# A minibinder against an alphaproteobacterial response regulator

The target is a response regulator from Alphaproteobacteria.

Target sequence: MTDKPSLEGMRVLVVEDEMMVSMLIEDMLADLGCTVVGPASRLDEAIALAKEADLDCAVLDVNLGGQPIFPLADLLRERGAPFAFATGYGDAGLREVDRGSPVLQKPFREGDLARVLGELRAAAA

Starting binder sequence: SREEAVRGLRAHLARPARRAFAISAEYGLSEEQTEDLFVDLFDKALDEVIRNPRRFGLTEDDVREIRRLKKALPKRDAVQAIFQVAARILRRQ

Predicted structure:
């Protein structure tokens, strides 16, 4: 039995309000063979997608245009959908309940994203 | 094909972001410095796109709008506005 999970076909919800970062993540996910759900640039949009779309995991910007991401994190946790936080330069710390989720520190490379997604896929198994 | 043009446009316009993040990580740039670098790189990437509109699936109207925005606005504002235009082009299929 193999423990080398492929990222191909993973449906990843992307929640990011900065167009540069959103386009970057989409491009990296495409290279990794993943499917982008969203991207969503607002919290209400992201919550709607999290309730309605088929997804395997999510990448959540900690600072979504000044809106706290935590209501979405709580929803995903309730659904049993694993997720990671993307944190920016000097972003505020995470809540204690969120410390089990992987963190993708900006600036990041495709390899960093791939590693985080691998952790999320393993957590979902 | 149109699918190839859209993939090419997405990849081409994402390259500035990939490069800005890579340089930021290597040299420890601030967020503002990273954004400034991205703006400069994206502006240069746009020149290639508008010189090769059929390659990237742009209409003549798309090119005209991008050129107008580059002329009418300071570079940072132009890049932001043109990013929105690009997003609409990518969603058009």
């Amino acid at each position: 039995m193999t423990d080398k999970p492929s990222l191909e076909g993973m449906r990843v919800l992307v929640v990011e309000d900065e167009m540069m970062v959103s386009m970057l993540i989409e491009d990296m996910l495409a290279d990794l063979g993943c499917t982008v759900v969203g991207p969503a640039s607002r919290l209400d949009e992201a919550i709607a997608l999290a309730k309605e779309a088929d997804l395997d995991c999510a990448v959540l910007d900690v600072n979504l245009g000044g809106q706290p991401i935590f209501p979405l994190a709580d929803l995903l946790r309730e659904r049993g959908a694993p997720f990671a936080f993307a944190t920016g330069y000097g972003d505020a710390g995470l809540r204690e309940v969120d410390r089990g989720s992987p963190v993708l520190q900006k600036p990041f490379r495709e390899g960093d994203l791939a590693r985080v997604l691998g952790e999320l896929r393993a957590a979902a198994a | 094909s149109r699918e190839e043009a859209v993939r090419g446009l997405r990849a081409h316009l994402a390259r500035p972001a990939r490069r800005a993040f890579a340089i930021s990580a290597e040299y420890g740039l601030s967020e503002e410095q990273t954004e400034d670098l991205f703006v400069d790189l994206f502006d240069k990437a746009l020149d290639e796109v508008i010189r090769n509109p059929r390659r990237f699936g742009l209409t003549e109207d798309d090119v005209r709008e991008i050129r107008r925005l580059k002329k009418a606005l300071p570079k940072r504002d132009a890049v932001q506005a043109i990013f929105q235009v690009a997003a609409r082009i990518l969603r058009r299929q």

All structures and binding effects here are computed rather than measured, and may be mistaken.

## Helices 1 and 2 of the binder

The first mutant combines S24D and Q84D. Binder Ser24, in helix 1, hydrogen-bonds to target Tyr89 and rests against Pro107, while Gln84 in helix 4 has no steady partner. Predicted binding is greatly reduced, and no reliable complex emerges. A carboxylate may be costly to bury beside those two rings, but either aspartate could be responsible.

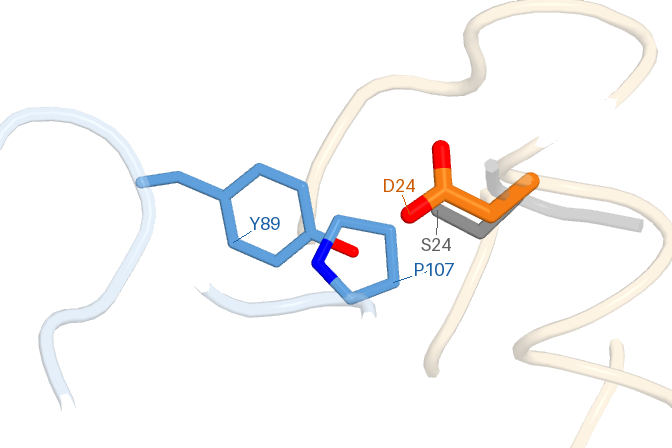
S24D laid onto the parent pose near target Tyr89 and Pro107, with the old side chain gray, the new one orange and target residues blue. Only one of the repeated predictions is pictured each time, with dashes for its possible hydrogen bonds; the text follows the consensus of the predictions, so the two can differ.

Next come A17L and R18W. Binder Ala17 lies against target Met20 and Leu24. Its neighbor Arg18 touches target Leu24 and Met28, hydrogen-bonds to the Asp27 backbone, and forms salt bridges with Asp27, Asp31 and Glu110. Predicted affinity is far lower, with no dependable placement of the binder. Tryptophan cannot balance that acidic cluster, which is a likely cause, though leucine may contribute.

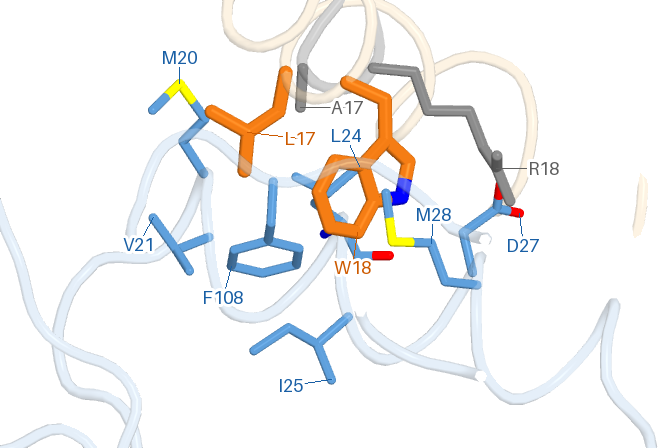
R18W and A17L overlaid on the parent pose, with target Met20, Leu24, Asp27 and Met28.

A11L and A22E change two helix 1 alanines that only graze target Asp27 and Arg109, respectively. This mutant is predicted to bind worse. Both new side chains remain marginal, and the glutamate forms no salt bridge, so the contacts do not explain the loss.

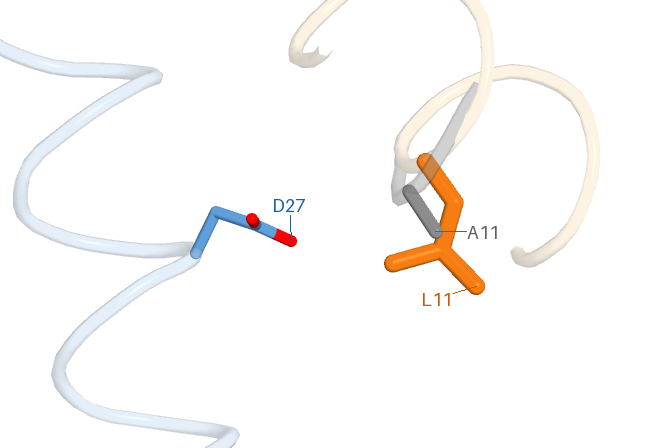
A11L beside target Asp27.

E31Q and F38L fall in helix 2, where Glu31 leans on target Tyr89 near the like-charged Glu18, and binder Phe38 covers target Met20. Predicted binding is reduced. Both replacements keep their packing partners, but binder Phe21 loses target Met20 while binder Ala14 gains target Met23. Altered packing around Met20 may outweigh the relief of charge repulsion.

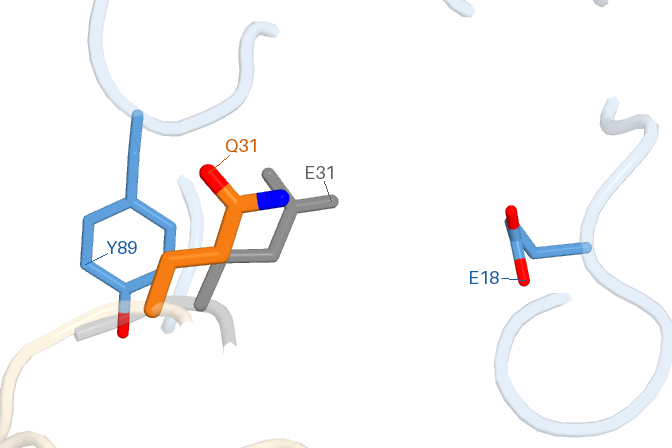
E31Q with target Glu18 and Tyr89.

R18K and F38N replace the arginine at the target's acidic cluster and the ring on target Met20. Predicted affinity is much lower, and the binder finds no convincing pose. Lysine keeps the charge but lacks arginine's fan of hydrogen-bond donors, and asparagine is a poor partner for methionine, so both are suspects.

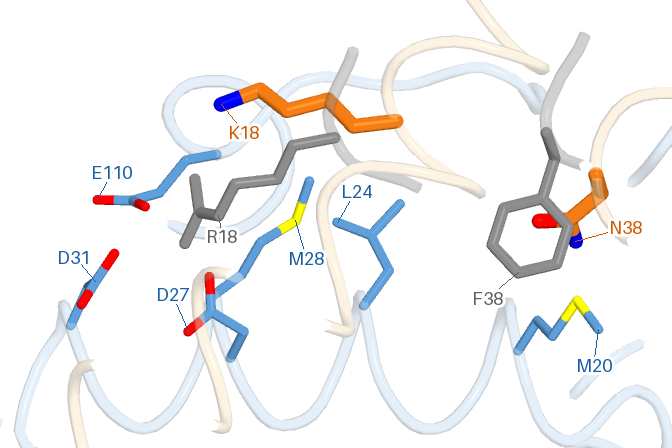
R18K and F38N with target Met20, Asp27, Asp31 and Glu110.

R18I alters the same salt-bridging arginine, together with E35R at a glutamate close to target Glu18. The pair is predicted to bind far worse, again without a reliable complex. Any benefit from reversing the charge is probably overwhelmed by the loss of the salt bridges.

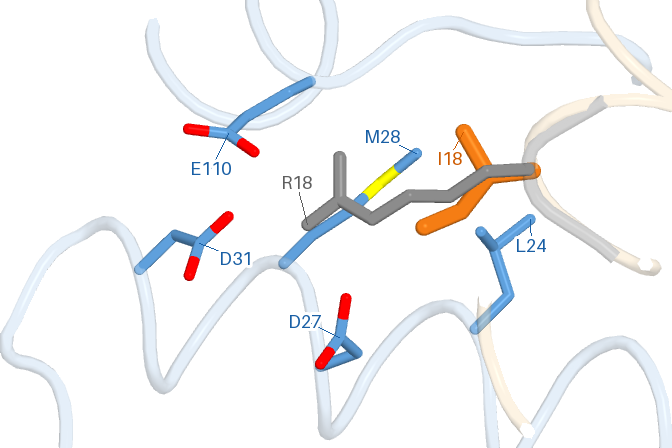
R18I placed on the parent pose, facing target Asp27, Asp31 and Glu110.

## The target's Pro107 loop and methionine patch

A25M changes an alanine touching target Pro107, and F83A a helix 4 ring lying on target Met19 and Met23. Predicted binding is improved, and this mutant becomes the parent sequence. Binder Met25 extends along target Pro107, Phe108 and Arg109, while Ala83 retains only target Met19. Broader coverage of the loop may help, though removing the bulky ring could also matter.

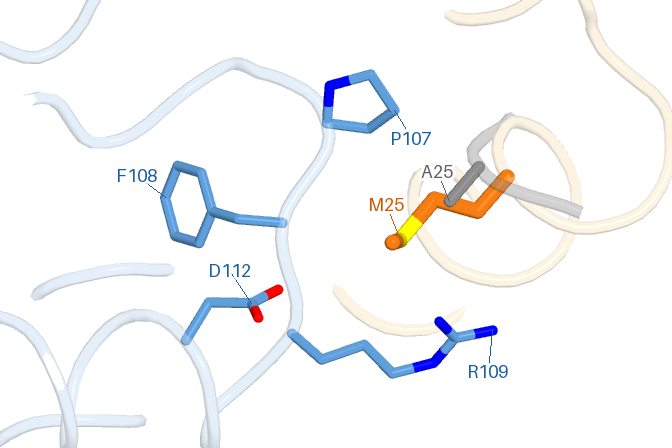
A25M with target Pro107, Phe108, Arg109 and Asp112.

F21Y and F56Y each add a hydroxyl. Binder Phe21 sits among target Met20, Leu24, Lys106, Pro107 and Phe108, whereas Phe56, in a binder loop, makes no lasting contact. Predicted affinity is higher, and both substitutions are carried forward. Tyr21 keeps those partners except Lys106, Tyr56 stays unengaged, and binder Gln80 and Gln84 now reach target Met19. No new hydrogen bond appears, so the gain may reflect a subtle reseating.

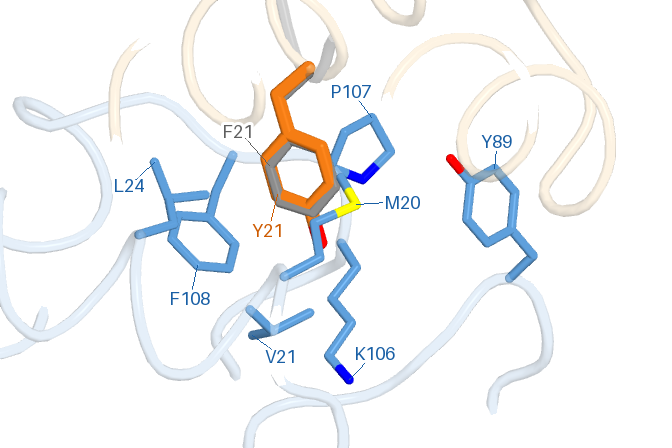
F21Y among target Met20, Leu24, Lys106, Pro107 and Phe108.

F38I replaces the ring on target Met20, and K70R a helix 3 lysine with no steady target partner. The mutant is predicted to bind better and becomes the parent sequence. Binder Ile38 holds target Met20, now joined by binder Phe42 and Val79 as Tyr21 lets go. Phe42 also leaves target Met23, and binder Glu31 is no longer close to target Glu18. The compact, β-branched isoleucine may let helices 2 and 4 close around Met20 in a way leucine does not, although its effect is not isolated.

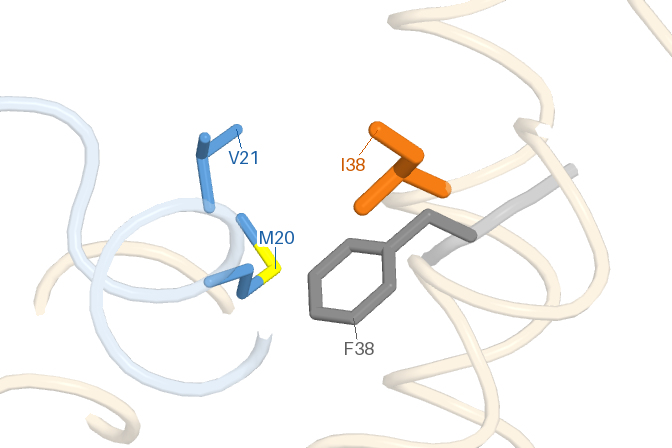
F38I next to target Met20 and Val21.

M25D exchanges the methionine spanning target Pro107 to Arg109, while D36N changes a helix 2 residue without a steady contact. Predicted binding is essentially unchanged, so the parent sequence stays. Binder Asp25 makes a salt bridge with target Arg109, and binder Ser24 and Thr34 regain hydrogen bonds to target Tyr89. These polar contacts seem to compensate for the lost packing.

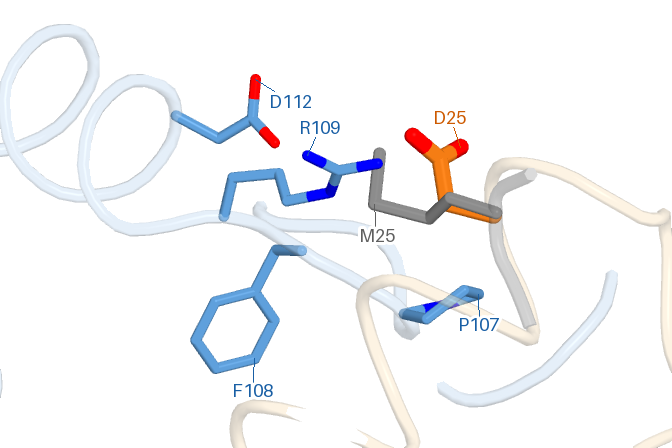
M25D with target Pro107, Phe108, Arg109 and Asp112.

S24E and V79A alter binder Ser24, which in this parent sequence touches only target Pro107, and Val79, which meets target Met20. Predicted affinity is about the same. Both contacts survive, binder Arg10 reaches target Asp27, and binder Gln80 contacts target Met19 and hydrogen-bonds to its backbone. Position 24 can therefore accept an acid here, so charge alone is unlikely to explain the S24D mutant.

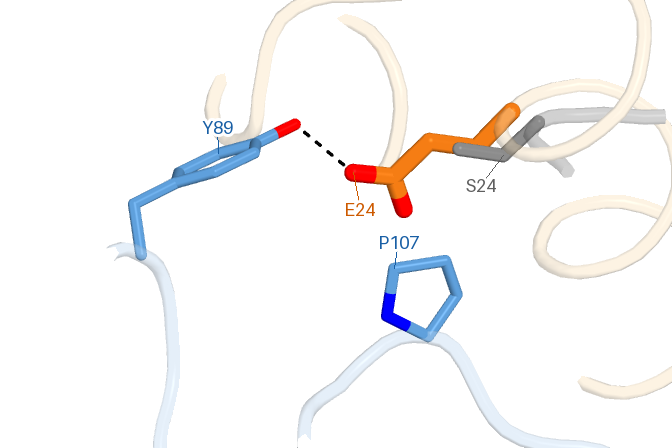
S24E near target Tyr89 and Pro107.

## Helix 1 across target Leu24 and the acidic cluster

Y21K replaces the ring now set against target Leu24, Lys106, Pro107 and Phe108, and K75F changes an unengaged helix 4 lysine. Predicted binding is sharply reduced, with no trustworthy pose. Putting a flexible, charged chain into this largely nonpolar site is the likelier cause.

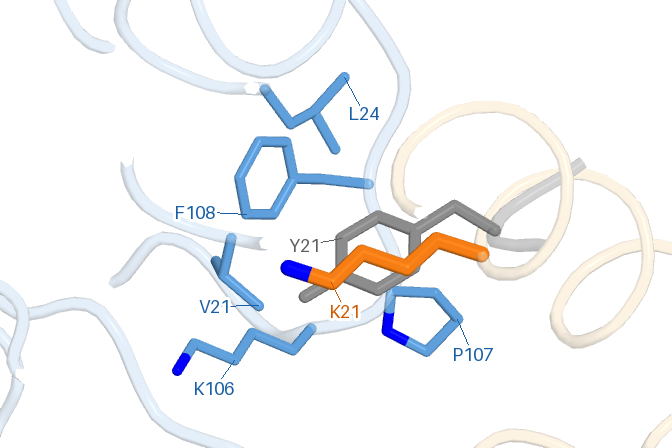
Y21K superimposed on the parent pose, with target Leu24, Lys106, Pro107 and Phe108.

R18I returns, this time with R91E. Binder Arg18 touches target Leu24 and bridges Asp27, Asp31 and Glu110, while binder Arg91 merely brushes target Gly38 and Pro39. Predicted affinity is far lower. Ile18 fits against target Leu24 and Asp27, but the salt bridges vanish, and binder Arg10 loses target Glu26. Together with the other Arg18 mutants, this suggests that packing cannot stand in for charge pairing.

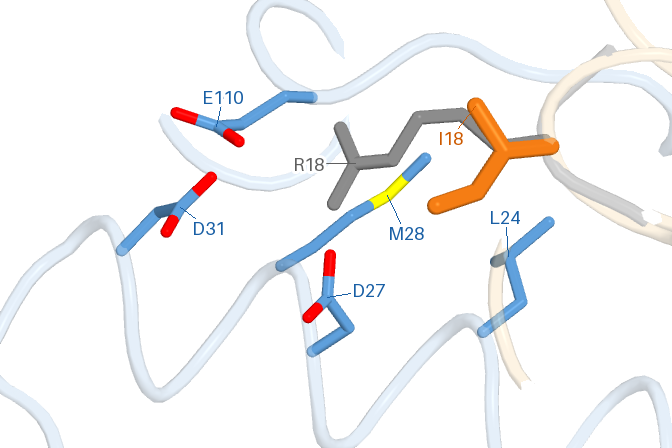
R18I with target Leu24, Asp27, Asp31 and Glu110.

Y21R and A22R replace the tyrosine between target Leu24 and the Pro107 loop, and an alanine skimming target Arg109. This mutant is predicted to bind much worse. The binder shifts, with Arg21 engaging target Asp27, Asp31 and Glu110, and Arg22 finding no stable partner. Binder Arg10, Ala14 and Ala17 lose contacts as new ones form around target Met20 and Met23. The acids apparently draw Arg21 away from the loop, and its salt bridges do not make up for the missing ring.

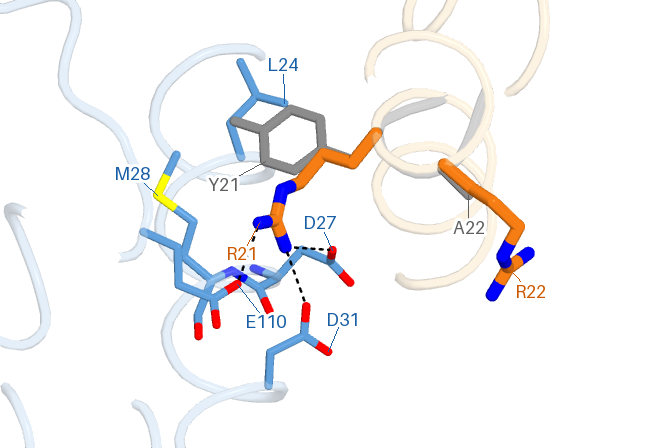
Y21R and A22R, with the old binder laid onto the new pose, near target Asp27, Asp31 and Glu110.

## Around target Met23 and the interface rim

L13N changes a leucine in glancing contact with target Met23, and S24A the serine on target Pro107. Predicted binding is effectively unchanged. Both contacts persist, while binder Arg10 gains target Asp27 and Ala30, and binder Ala17 gains target Met20. The serine hydroxyl appears dispensable in this parent sequence.

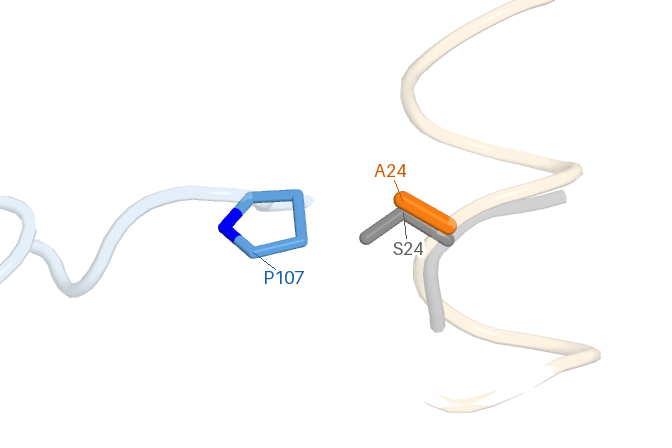
S24A against target Pro107.

R10Y and I38V alter residues resting on target Glu26 and Met20, respectively. Predicted affinity holds roughly level. Binder Tyr10 touches target Met23 and hydrogen-bonds to Glu26, and binder Val38 keeps target Met20. Binder Glu31 and Gln80 also pick up target Gly88 and Met19, respectively. Valine may preserve the useful β-branched shape, or the added contacts may offset a small loss.

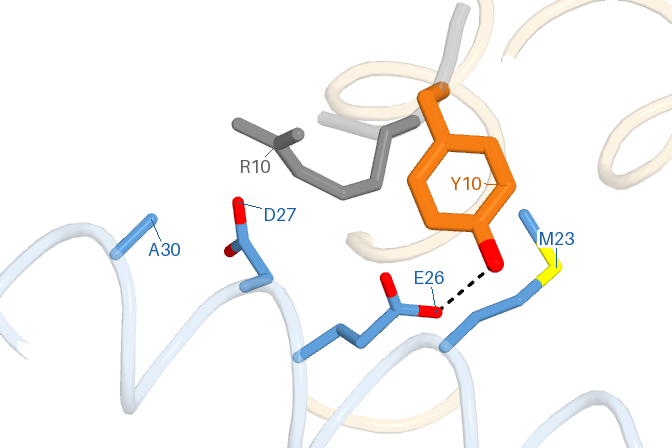
R10Y with target Met23, Glu26, Asp27 and Ala30.

E31Y and A87M enlarge a glutamate lying on target Tyr89 and an alanine just within reach of target Met19 and Met23. The mutant is predicted to bind about as well as the parent sequence. Binder Tyr31 covers target Gly88 and Tyr89, binder Met87 meets target Met23 and Pro39, and binder Gln80 again engages target Met19. These peripheral contacts may be too exposed to add much.

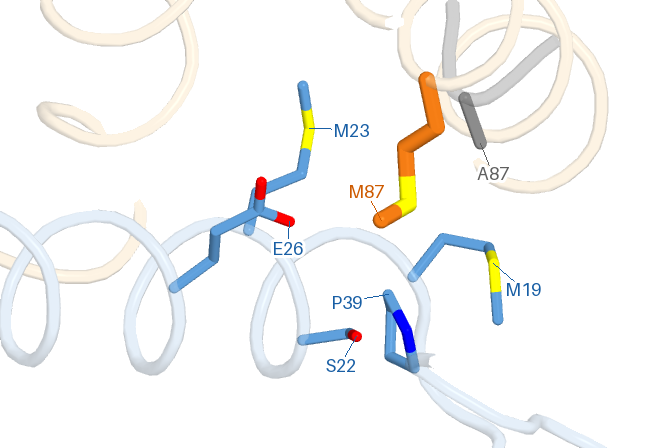
A87M near target Met19, Met23 and Pro39.

A17I and F42S change an alanine on target Leu24 and a ring on target Met20. Predicted binding is about unchanged. Binder Ile17 contacts both of those residues, while Ser42 scarcely reaches target Met20. Elsewhere, binder Arg10, Arg18 and Ser24 gain contacts, and Tyr21 and Ala83 lose some. Added bulk on helix 1 may make up for what helix 2 gives away.

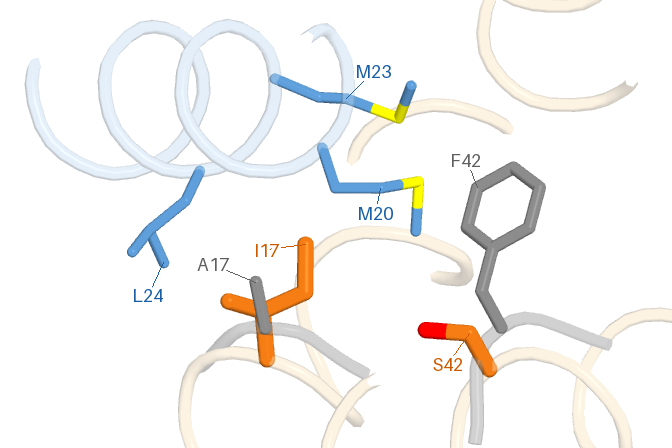
A17I and F42S with target Met20, Met23 and Leu24.

## The whole interface

The best design carries F21Y, A25M, F38I, F56Y, K70R and F83A, and its predicted affinity is far higher than that of the starting binder.

Final binder sequence: SREEAVRGLRAHLARPARRAYAISMEYGLSEEQTEDLIVDLFDKALDEVIRNPRRYGLTEDDVREIRRLRKALPKRDAVQAIAQVAARILRRQ

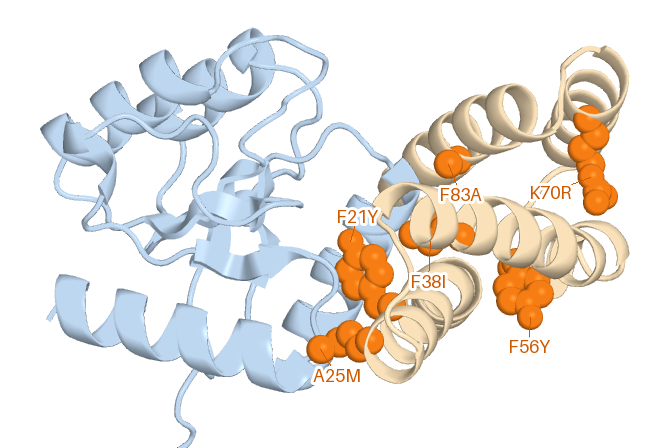
The final complex, with the target pale blue, the binder pale orange and side chains that differ from the start as orange spheres.

The predictions favor a binder anchored through helix 1, with arginine at position 18 to pair with target Asp27, Asp31 and Glu110, and an aromatic ring at 21 between target Leu24 and the Pro107 loop. Binder position 25 can serve that loop either with methionine packing or with an aspartate paired to target Arg109. Target Met20 appears to prefer a nonpolar surround, with isoleucine or valine at binder position 38, supported in the best design by Phe42 and Val79. Alanine suffices at binder position 83, opposite target Met19.

Since the substitutions come in pairs, these assignments are inferences. The clearest things to avoid are replacing binder Arg18 and putting a positive charge at position 21, as every such mutant is predicted to bind far worse. Extra rim contacts from binder positions 10, 31 and 87 are tolerated but bring no clear predicted gain.